# Fitting a nanobody to the strands and helix of a UPF0033 domain

How does a binder cover a surface where oily side chains lie among charges and exposed backbone? It has to shield the hydrophobic groups from water while giving any buried polar group a partner. That is the problem at this site on the target, a UPF0033 domain-containing protein from the Terrabacteria group.

Target sequence: MVVDADGLLCPEPIVRLAAAIRQARVGQLIEISATDPGMLADAPAWAHVTRHEILGQRSEGERHIFWIRKVHD

Starting nanobody: EVQLLESGGGLVQPGGSLRLSCAASGRTFGTYTMAWFRQAPGKERELVSEISSFGYTNYADSVKGRFTISRDNSKNTLYLQMNSLKPEDTAVYYCNAQTYDRGRSYEYWGQGTLVTVSS

Here is the predicted structure of the unmutated complex.
């Protein structure tokens, strides 16, 4: 599942991530792209609080990509 | 709408190799997470491998080191290179595409291609 949050500012990327997770199946990969530098802290914190698995992240210039696995409903 | 068409299945001996292809039509390929699933007779469909739009890859433990997923966005084509095939790899293999657009998830399936690994 590919979620585009580029150009959005806090809290909007996290709002989109949460909405996408609600529609995902358990075990599904969520890929989110964002340009808000706050996401470098917010995405890992959100995954920790919600107990979903962050699989990795990568930055390409201003764009930050996060890979998250939905591990529970 | 996206149409997915698998090809490259067939009969192969244990230890052999096959390359599966999945051609996507209708829309640009680059915004989808692509995956291969398989279903053996009498079993649940299972994830084999997936590749994200930014190139993150994942494999089922049973195929790690033997199978390689790849995509060619210029050709709208997904590939699965299957090496060191075993009889337990016998299944119908399905191409899968997923996207999230304007608050909704979308998922598409191909019709499948049969892989038989037998002496």
């Amino acid at each position: 599942m590919v979620v585009d949050a580029d150009g959005l500012l806090c809290p909007e990327p996290i709002v989109r991530l949460a909405a996408a997770i609600r529609q995902a199946r358990v075990g599904q990969l969520i890929e989110i792209s964002a340009t808000d530098p706050g996401m470098l802290a917010d995405a890992p914190a959100w995954a920790h609080v919600t107990r979903h698995e962050i699989l990795g992240q990568r930055s390409e210039g201003e764009r930050h990509i996060f890979w998250i696995r939905k591990v529970h409903d | 709408e996206v149409q997915l068409l698998e090809s490259g299945g067939g009969l192969v001996q244990p230890g052999g190799s096959l390359r599966l292809s999945c051609a996507a039509s209708g829309r640009t390929f680059g915004t989808y997470t692509m995956a291969w699933f398989r279903q053996a007779p009498g079993k649940e469909r299972e994830l084999v491998s997936e590749i994200s739009s930014f190139g993150y890859t994942n494999y089922a433990d049973s195929v790690k080191g033997r199978f390689t997923i790849s995509r060619d966005n210029s050709k709208n084509t997904l590939y699965l290179q299957m090496n060191s095939l075993k009889p337990e790899d016998t299944a119908v293999y399905y191409c899968n595409a997923q996207t999230y657009d304007r608050g909704r998830s979308y998922e598409y399936w191909g019709q499948g291609t049969l892989v038989t690994v037998s002496s």

All structures here are computed, and every verdict on binding comes from a predicted score for the interface, not a measurement. Numbering is sequential along each chain and follows no antibody scheme.

At the start, the binder's CDR2 loop lies against the target's strands around L29 and E31, while CDR3 reaches from target M1 to the helix bearing A20 and Q23. Each trial changes binder residues in the working design, the best so far.

## Trial 1

Problem: What follows from F to V at position 54, Y to L at 56 and R to K at 104? F54 covers target E31, S33, R63 and I65, Y56 rests on target L29, L55 and W67, and R104 grazes target Q23.

Solution: Predicted affinity falls sharply, and no reliable pose emerges. The two rings may provide coverage that smaller side chains cannot. The starting design stays.

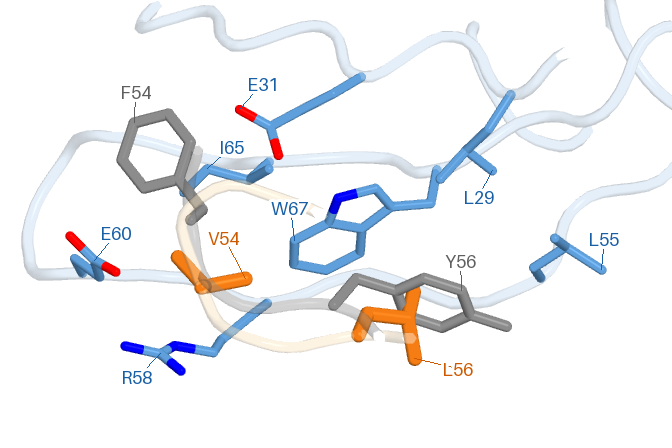
Changes F to V at 54 and Y to L at 56 near target L29, E31 and W67, with old side chains gray, new ones orange and target residues blue. These views use one predicted model apiece and draw its polar contacts as dashes; the description keeps to bonds found in a majority of the models.

## Trial 2

Problem: What about T to S at position 33, S to T at 52, Y to L at 100 and S to A at 105? T33 hydrogen-bonds to target M1, S52 to target E31 and W67, and S105 to target Q23. Y100 lies against target M1, V3 and A20.

Solution: The variant scores far above the start and becomes the working design. L100 adds contact with target R16 and a backbone-to-backbone hydrogen bond with V2, while binder S33 and A105 close around target M1. Together these gains probably outweigh the lost bonds to target R69 and R58.

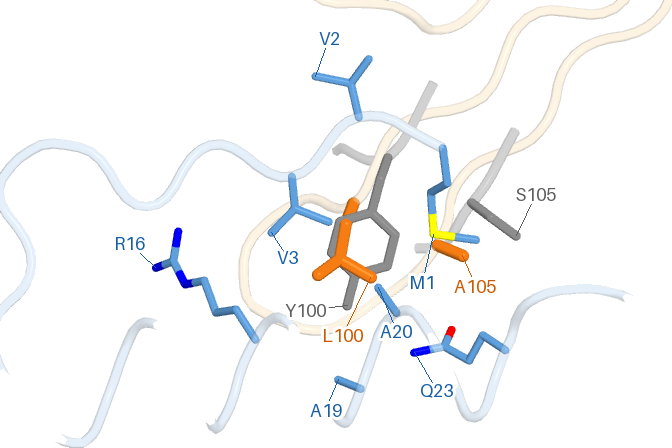
Changes Y to L at 100 and S to A at 105 beside target M1, V3, R16 and Q23.

## Trial 3

Problem: Does it help to trim T to S at position 31 and Q to N at 98? T31 brushes target V2, and Q98 touches target M1 and hydrogen-bonds to Q28.

Solution: The modelled interaction gets stronger, and both changes carry forward. N98 bonds to the backbone of target M1, which suggests that the shorter amide suits this spacing. S31 remains peripheral.

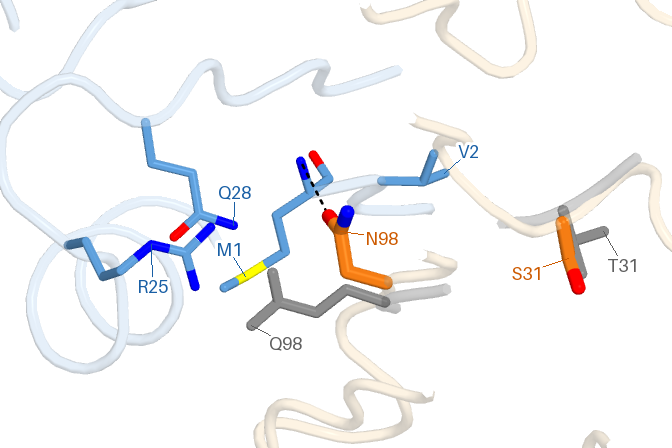
Changes Q to N at 98 and T to S at 31 near target M1, V2 and Q28.

## Trial 4

Problem: How do S to T at position 53 and L to I at 100 fare? S53 meets target V2 and E31, while L100 spans target M1, V3, R16 and A20 and pairs with the V2 backbone.

Solution: This is a much poorer predicted binder. T53 keeps its partners, but I100 holds only target M1 and A20 and loses the backbone pairing. Shape seems to matter here, since leucine and isoleucine are similarly oily.

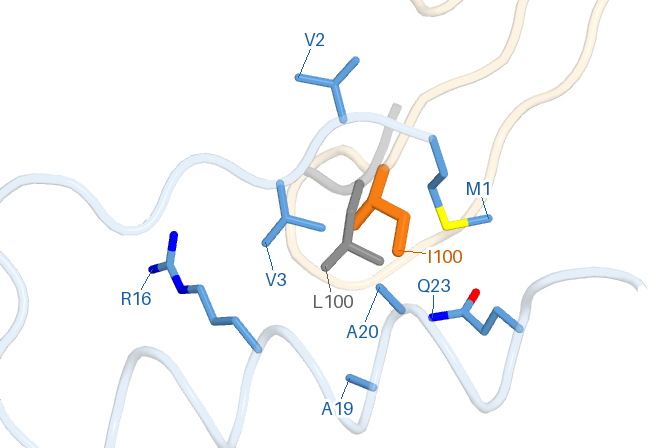
The change L to I at 100 among target M1, V2, V3, R16 and A20.

## Trial 5

Problem: What comes of F to W at position 54, G to M at 55, N to L at 98 and R to K at 104? F54 covers the patch around target I65, N98 bonds to target M1, and G55 and R104 skim target E31 and Q23, respectively.

Solution: The variant is far inferior by the score, with no dependable pose. Added bulk may crowd CDR2, and a leucine side chain cannot replace the amide's hydrogen bond.

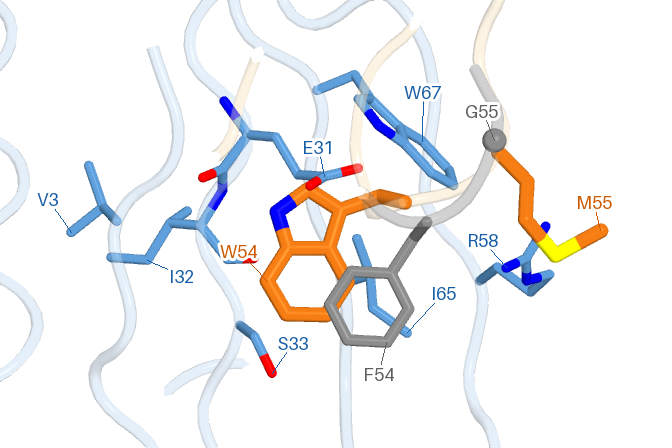
Changes F to W at 54 and G to M at 55, overlaid on the earlier pose near target E31, R58 and I65.

## Trial 6

Problem: Consider S to Y at position 33, S to R at 53, L to I at 100 and E to Q at 107. In order, the old residues touch target M1, V2 and E31, the patch around V3, and R25 through a salt bridge. Which way does the prediction move?

Solution: Predicted affinity falls. The binder sits differently, with Y33 on target H48 and V49, R53 paired with target D42, and Q107 unpartnered. These new contacts apparently do not make up for the old ones.

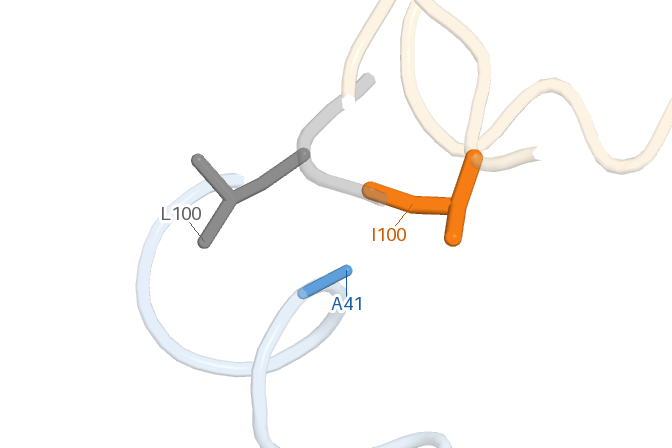
The change L to I at 100 near target A41, with the old binder laid onto the new pose.

## Trial 7

Problem: Neither F29 nor N58 of the binder touches the target consistently. What happens with F to I at position 29 and N to L at 58?

Solution: The result is superior by the score and becomes the working design. I29 stays out of contact, but binder L58 reaches target L29, plausibly extending the hydrophobic patch beside binder Y56.

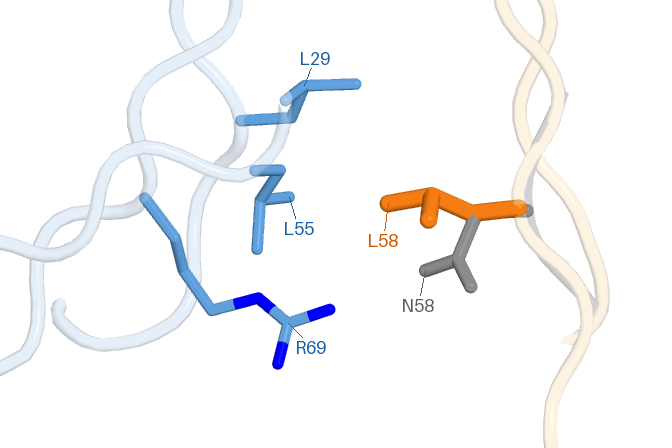
The change N to L at 58 beside target L29, L55 and R69.

## Trial 8

Problem: What do F to T at position 54, G to P at 55 and L to T at 100 bring? F54 covers target E31, S33, R63 and I65, G55 skims target E31, and L100 bridges target M1 and the helix.

Solution: The modelled interaction gets weaker. T54 finds target W67 but loses S33, R58 and R63. T100 still bonds to target V2 but leaves V3, R16 and A20. Both threonines are probably too short to cover their patches.

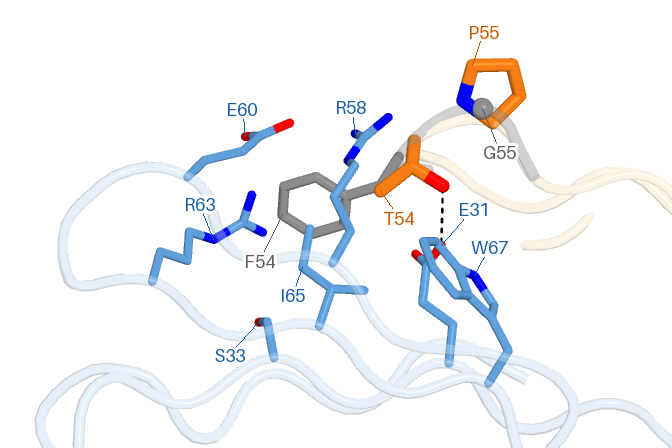
Changes F to T at 54 and G to P at 55 near target E31, I65 and W67.

## Trial 9

Problem: How about S to N at position 33, S to Y at 53, G to S at 55 and T to K at 99? Binder S33 touches target M1, S53 and G55 adjoin target E31, and T99 bonds to the backbone of target V2.

Solution: It scores far below the working design and cannot be placed reliably. All four side chains grow, so crowding is a reasonable guess.

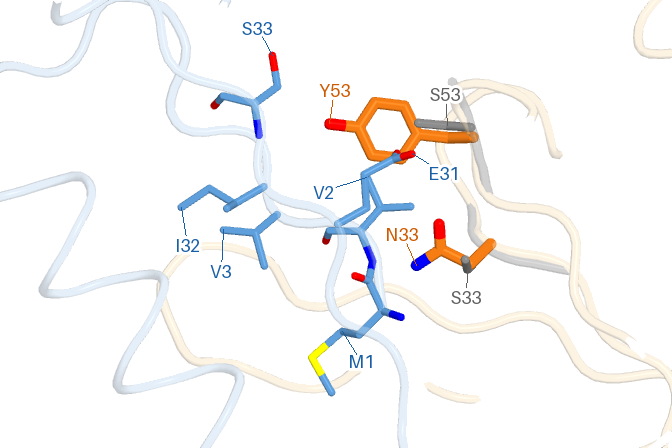
Changes S to Y at 53 and S to N at 33, overlaid on the earlier pose near target M1, V2 and E31.

## Trial 10

Problem: Where do T to A at position 52, T to F at 99 and L to T at 100 lead? T52 touches target L29 and bonds to E31. T99 and L100 both bond to target V2, and L100 also reaches the helix.

Solution: They give a poorer predicted binder. A52 and F99 lack the hydroxyls that made those bonds, and T100 again misses the helix. Both polar and hydrophobic losses likely contribute.

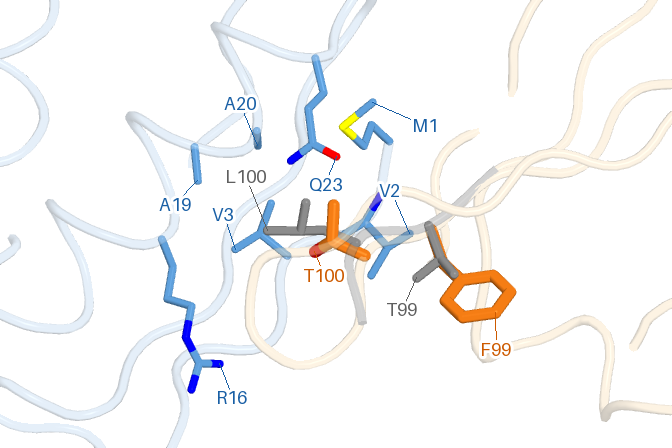
Changes L to T at 100 and T to F at 99 near target M1, V2, V3 and A20.

## Trial 11

Problem: What results from S to K at position 33, N to L at 98, A to S at 105 and E to R at 107? The first three old residues surround target M1, and E107 pairs with target R25.

Solution: The modelled interaction gets much weaker, leaving no trustworthy pose. R107 may repel target R25, though the changes around M1 could matter as much.

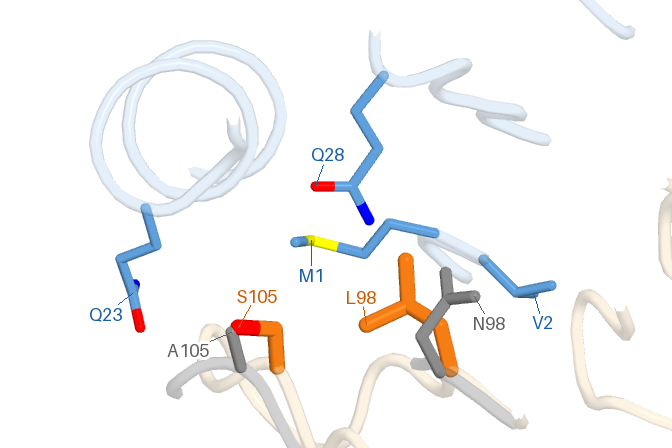
Changes A to S at 105 and N to L at 98, overlaid on the earlier pose near target M1, Q23 and Q28.

## Trial 12

Problem: F54 lies across target E31, S33, R63 and I65, and L100 across target M1, V3, R16 and A20. What if both stay hydrophobic, with F to L at position 54 and L to I at 100?

Solution: The variant is inferior by the score. L54 keeps only target E31 and I65, and I100 again loses target R16 and the V2 backbone bond. Hydrophobicity alone appears insufficient.

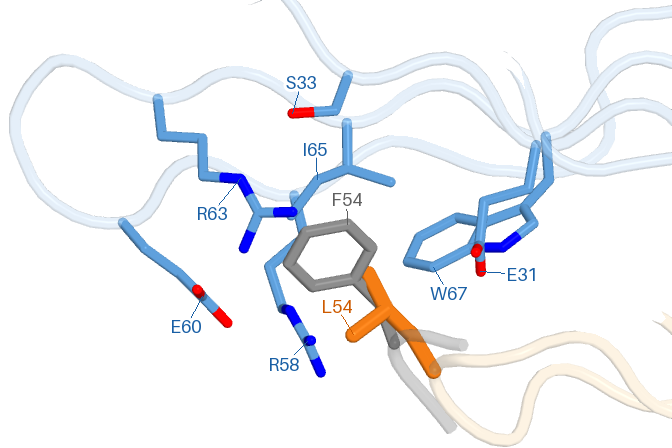
The change F to L at 54 near target E31, S33, R63 and I65.

## Trial 13

Problem: What is the effect of L to K at position 100 and A to S at 105? Both old residues touch target M1, with L100 also on target V3 and A105 on target Q23.

Solution: Predicted affinity falls steeply, and the pose is uncertain. Lysine would bring a positive charge to an oily patch beside target R16, a likely penalty.

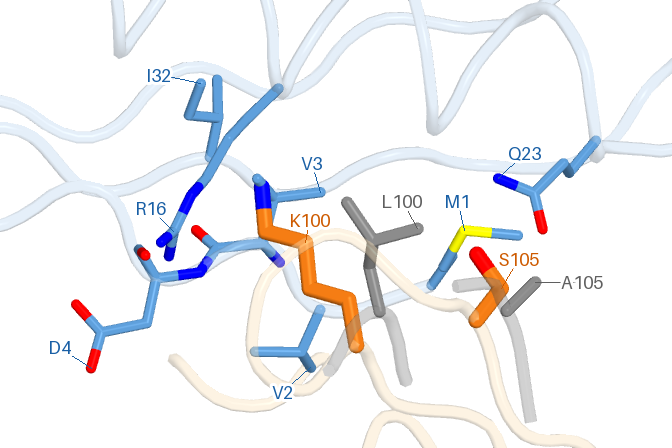
Changes L to K at 100 and A to S at 105, overlaid on the earlier pose near target M1, V3, R16 and Q23.

## Trial 14

Problem: How does the design respond to S to A at position 33, Y to F at 56 and L to F at 100? Binder S33 touches target M1, Y56 covers target L29, L55 and W67, and L100 lies between target V3 and the helix.

Solution: Predicted affinity rises, and all three changes are kept. F100 retains leucine's contacts and adds target A19, F56 keeps tyrosine's partners, and A33 makes only slight contact. Fuller coverage of the helix may explain the gain, but no change is tested alone.

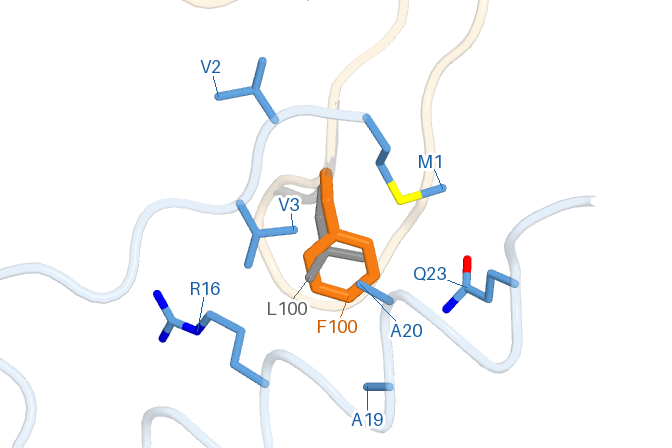
The change L to F at 100 among target M1, V3, R16, A19 and A20.

## Trial 15

Problem: What follows F to Y at position 56, N to R at 98 and R to K at 104? F56 rests on target L29, L55 and W67, N98 bonds to target M1, and R104 grazes target Q23.

Solution: The variant scores far below the working design, without a credible pose. Earlier designs accommodate Y56, so suspicion falls on the long, charged R98, although K104 cannot be cleared.

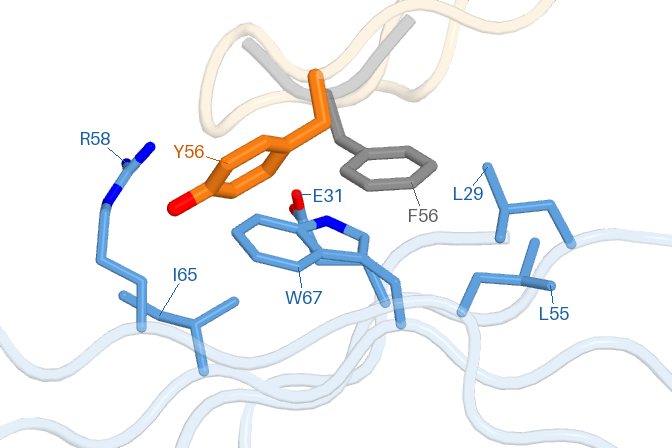
The change F to Y at 56, overlaid on the earlier pose near target L29, L55 and W67.

## Trial 16

Problem: Binder Y32 brushes target V2, and T52 hydrogen-bonds to target E31 and W67. What do Y to R at position 32 and T to I at 52 do?

Solution: They make a far poorer predicted binder. Both new residues lean on target V2, but I52 has no hydroxyl, and binder S53 and F54 lose their backbone bonds to target E31. Covering that carboxylate while removing its partners is probably costly.

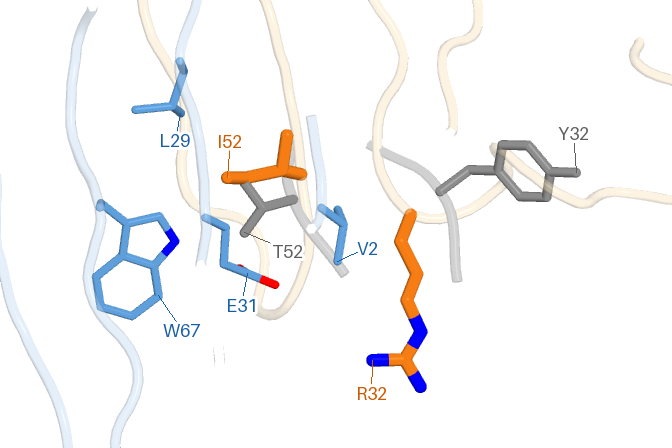
Changes T to I at 52 and Y to R at 32 near target V2, L29, E31 and W67.

## Trial 17

Problem: Take T to Y at position 52, F to Y at both 56 and 100, and A to S at 105. T52 bonds to target E31, the rings cover the patches around target L55 and V3, and A105 meets target M1 and Q23. How does this compare?

Solution: It is far inferior by the score. Y52 bonds to the backbone of target L29 instead of E31 and W67, and binder Y56 and L58 lose target L55. Y100 keeps its contacts, so bulk at 52 is the likelier cause.

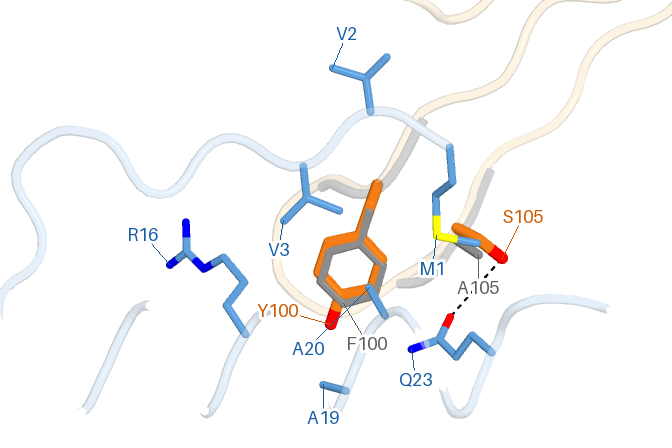
Changes F to Y at 100 and A to S at 105 near target M1, R16, A20 and Q23.

## Trial 18

Problem: What about N to H at position 98, F to H at 100 and E to K at 107? N98 bonds to target M1, F100 stretches from target M1 to the helix, and E107 pairs with target R25.

Solution: The modelled interaction weakens greatly, and no pose is convincing. Charge reversal near target R25 and a smaller, more polar ring at 100 are both plausible causes.

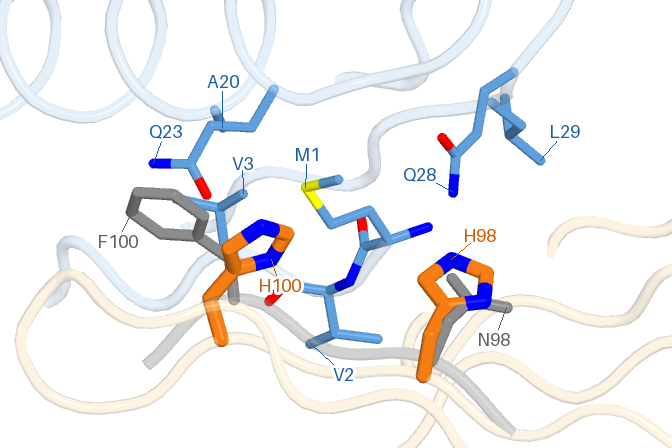
Changes F to H at 100 and N to H at 98, overlaid on the earlier pose near target M1, V3 and Q28.

## Trial 19

Problem: What comes of T to I at position 52, N to L at 98, T to V at 99 and R to K at 104? The first three old residues hydrogen-bond to target E31, M1 and V2, respectively, while R104 skims target Q23.

Solution: Predicted affinity falls a long way, and the binder's placement is unresolved. Three hydrogen-bonding side chains become hydrocarbons of roughly similar size, which suggests that their polar groups matter.

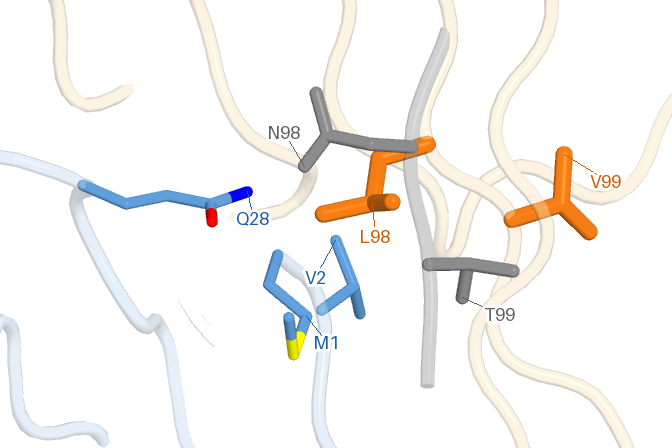
Changes N to L at 98 and T to V at 99, overlaid on the earlier pose near target M1, V2 and Q28.

## What this target wants

The best design comes from trial 14 and builds on trials 2, 3 and 7. It scores far above the start, and its interface is predicted with confidence.

Final sequence: EVQLLESGGGLVQPGGSLRLSCAASGRTIGSYAMAWFRQAPGKERELVSEITSFGFTLYADSVKGRFTISRDNSKNTLYLQMNSLKPEDTAVYYCNANTFDRGRAYEYWGQGTLVTVSS

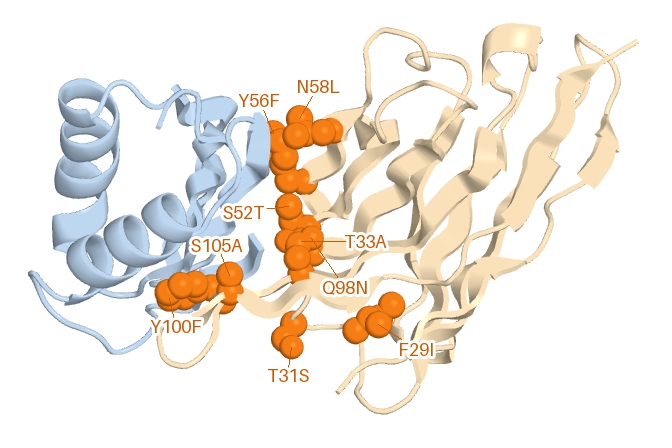
The whole final complex, with the target pale blue, the binder pale orange and side chains that differ from the start as orange spheres.

The predictions favor broad hydrophobic coverage in three places. Binder F100 spans target M1, V3 and the helix, F54 covers the strands around target I65, and F56 and L58 share target L29 and L55.

They also favor compact polar partners between these patches: T52 and S53 for target E31, and N98 and T99 for the backbone of target M1 and V2. Small residues at binder positions 33 and 105 flank target M1, and acidic E107 meets target R25.

Designs score lower with isoleucine, threonine, histidine or lysine at 100, replacements for F54, a bulky or nonpolar residue at 52, leucine, arginine or histidine at 98, or no acid at 107. Lysine at 104 appears only in much poorer predicted binders, though contacts do not explain why. Because changes always come in groups, each of these preferences remains an inference.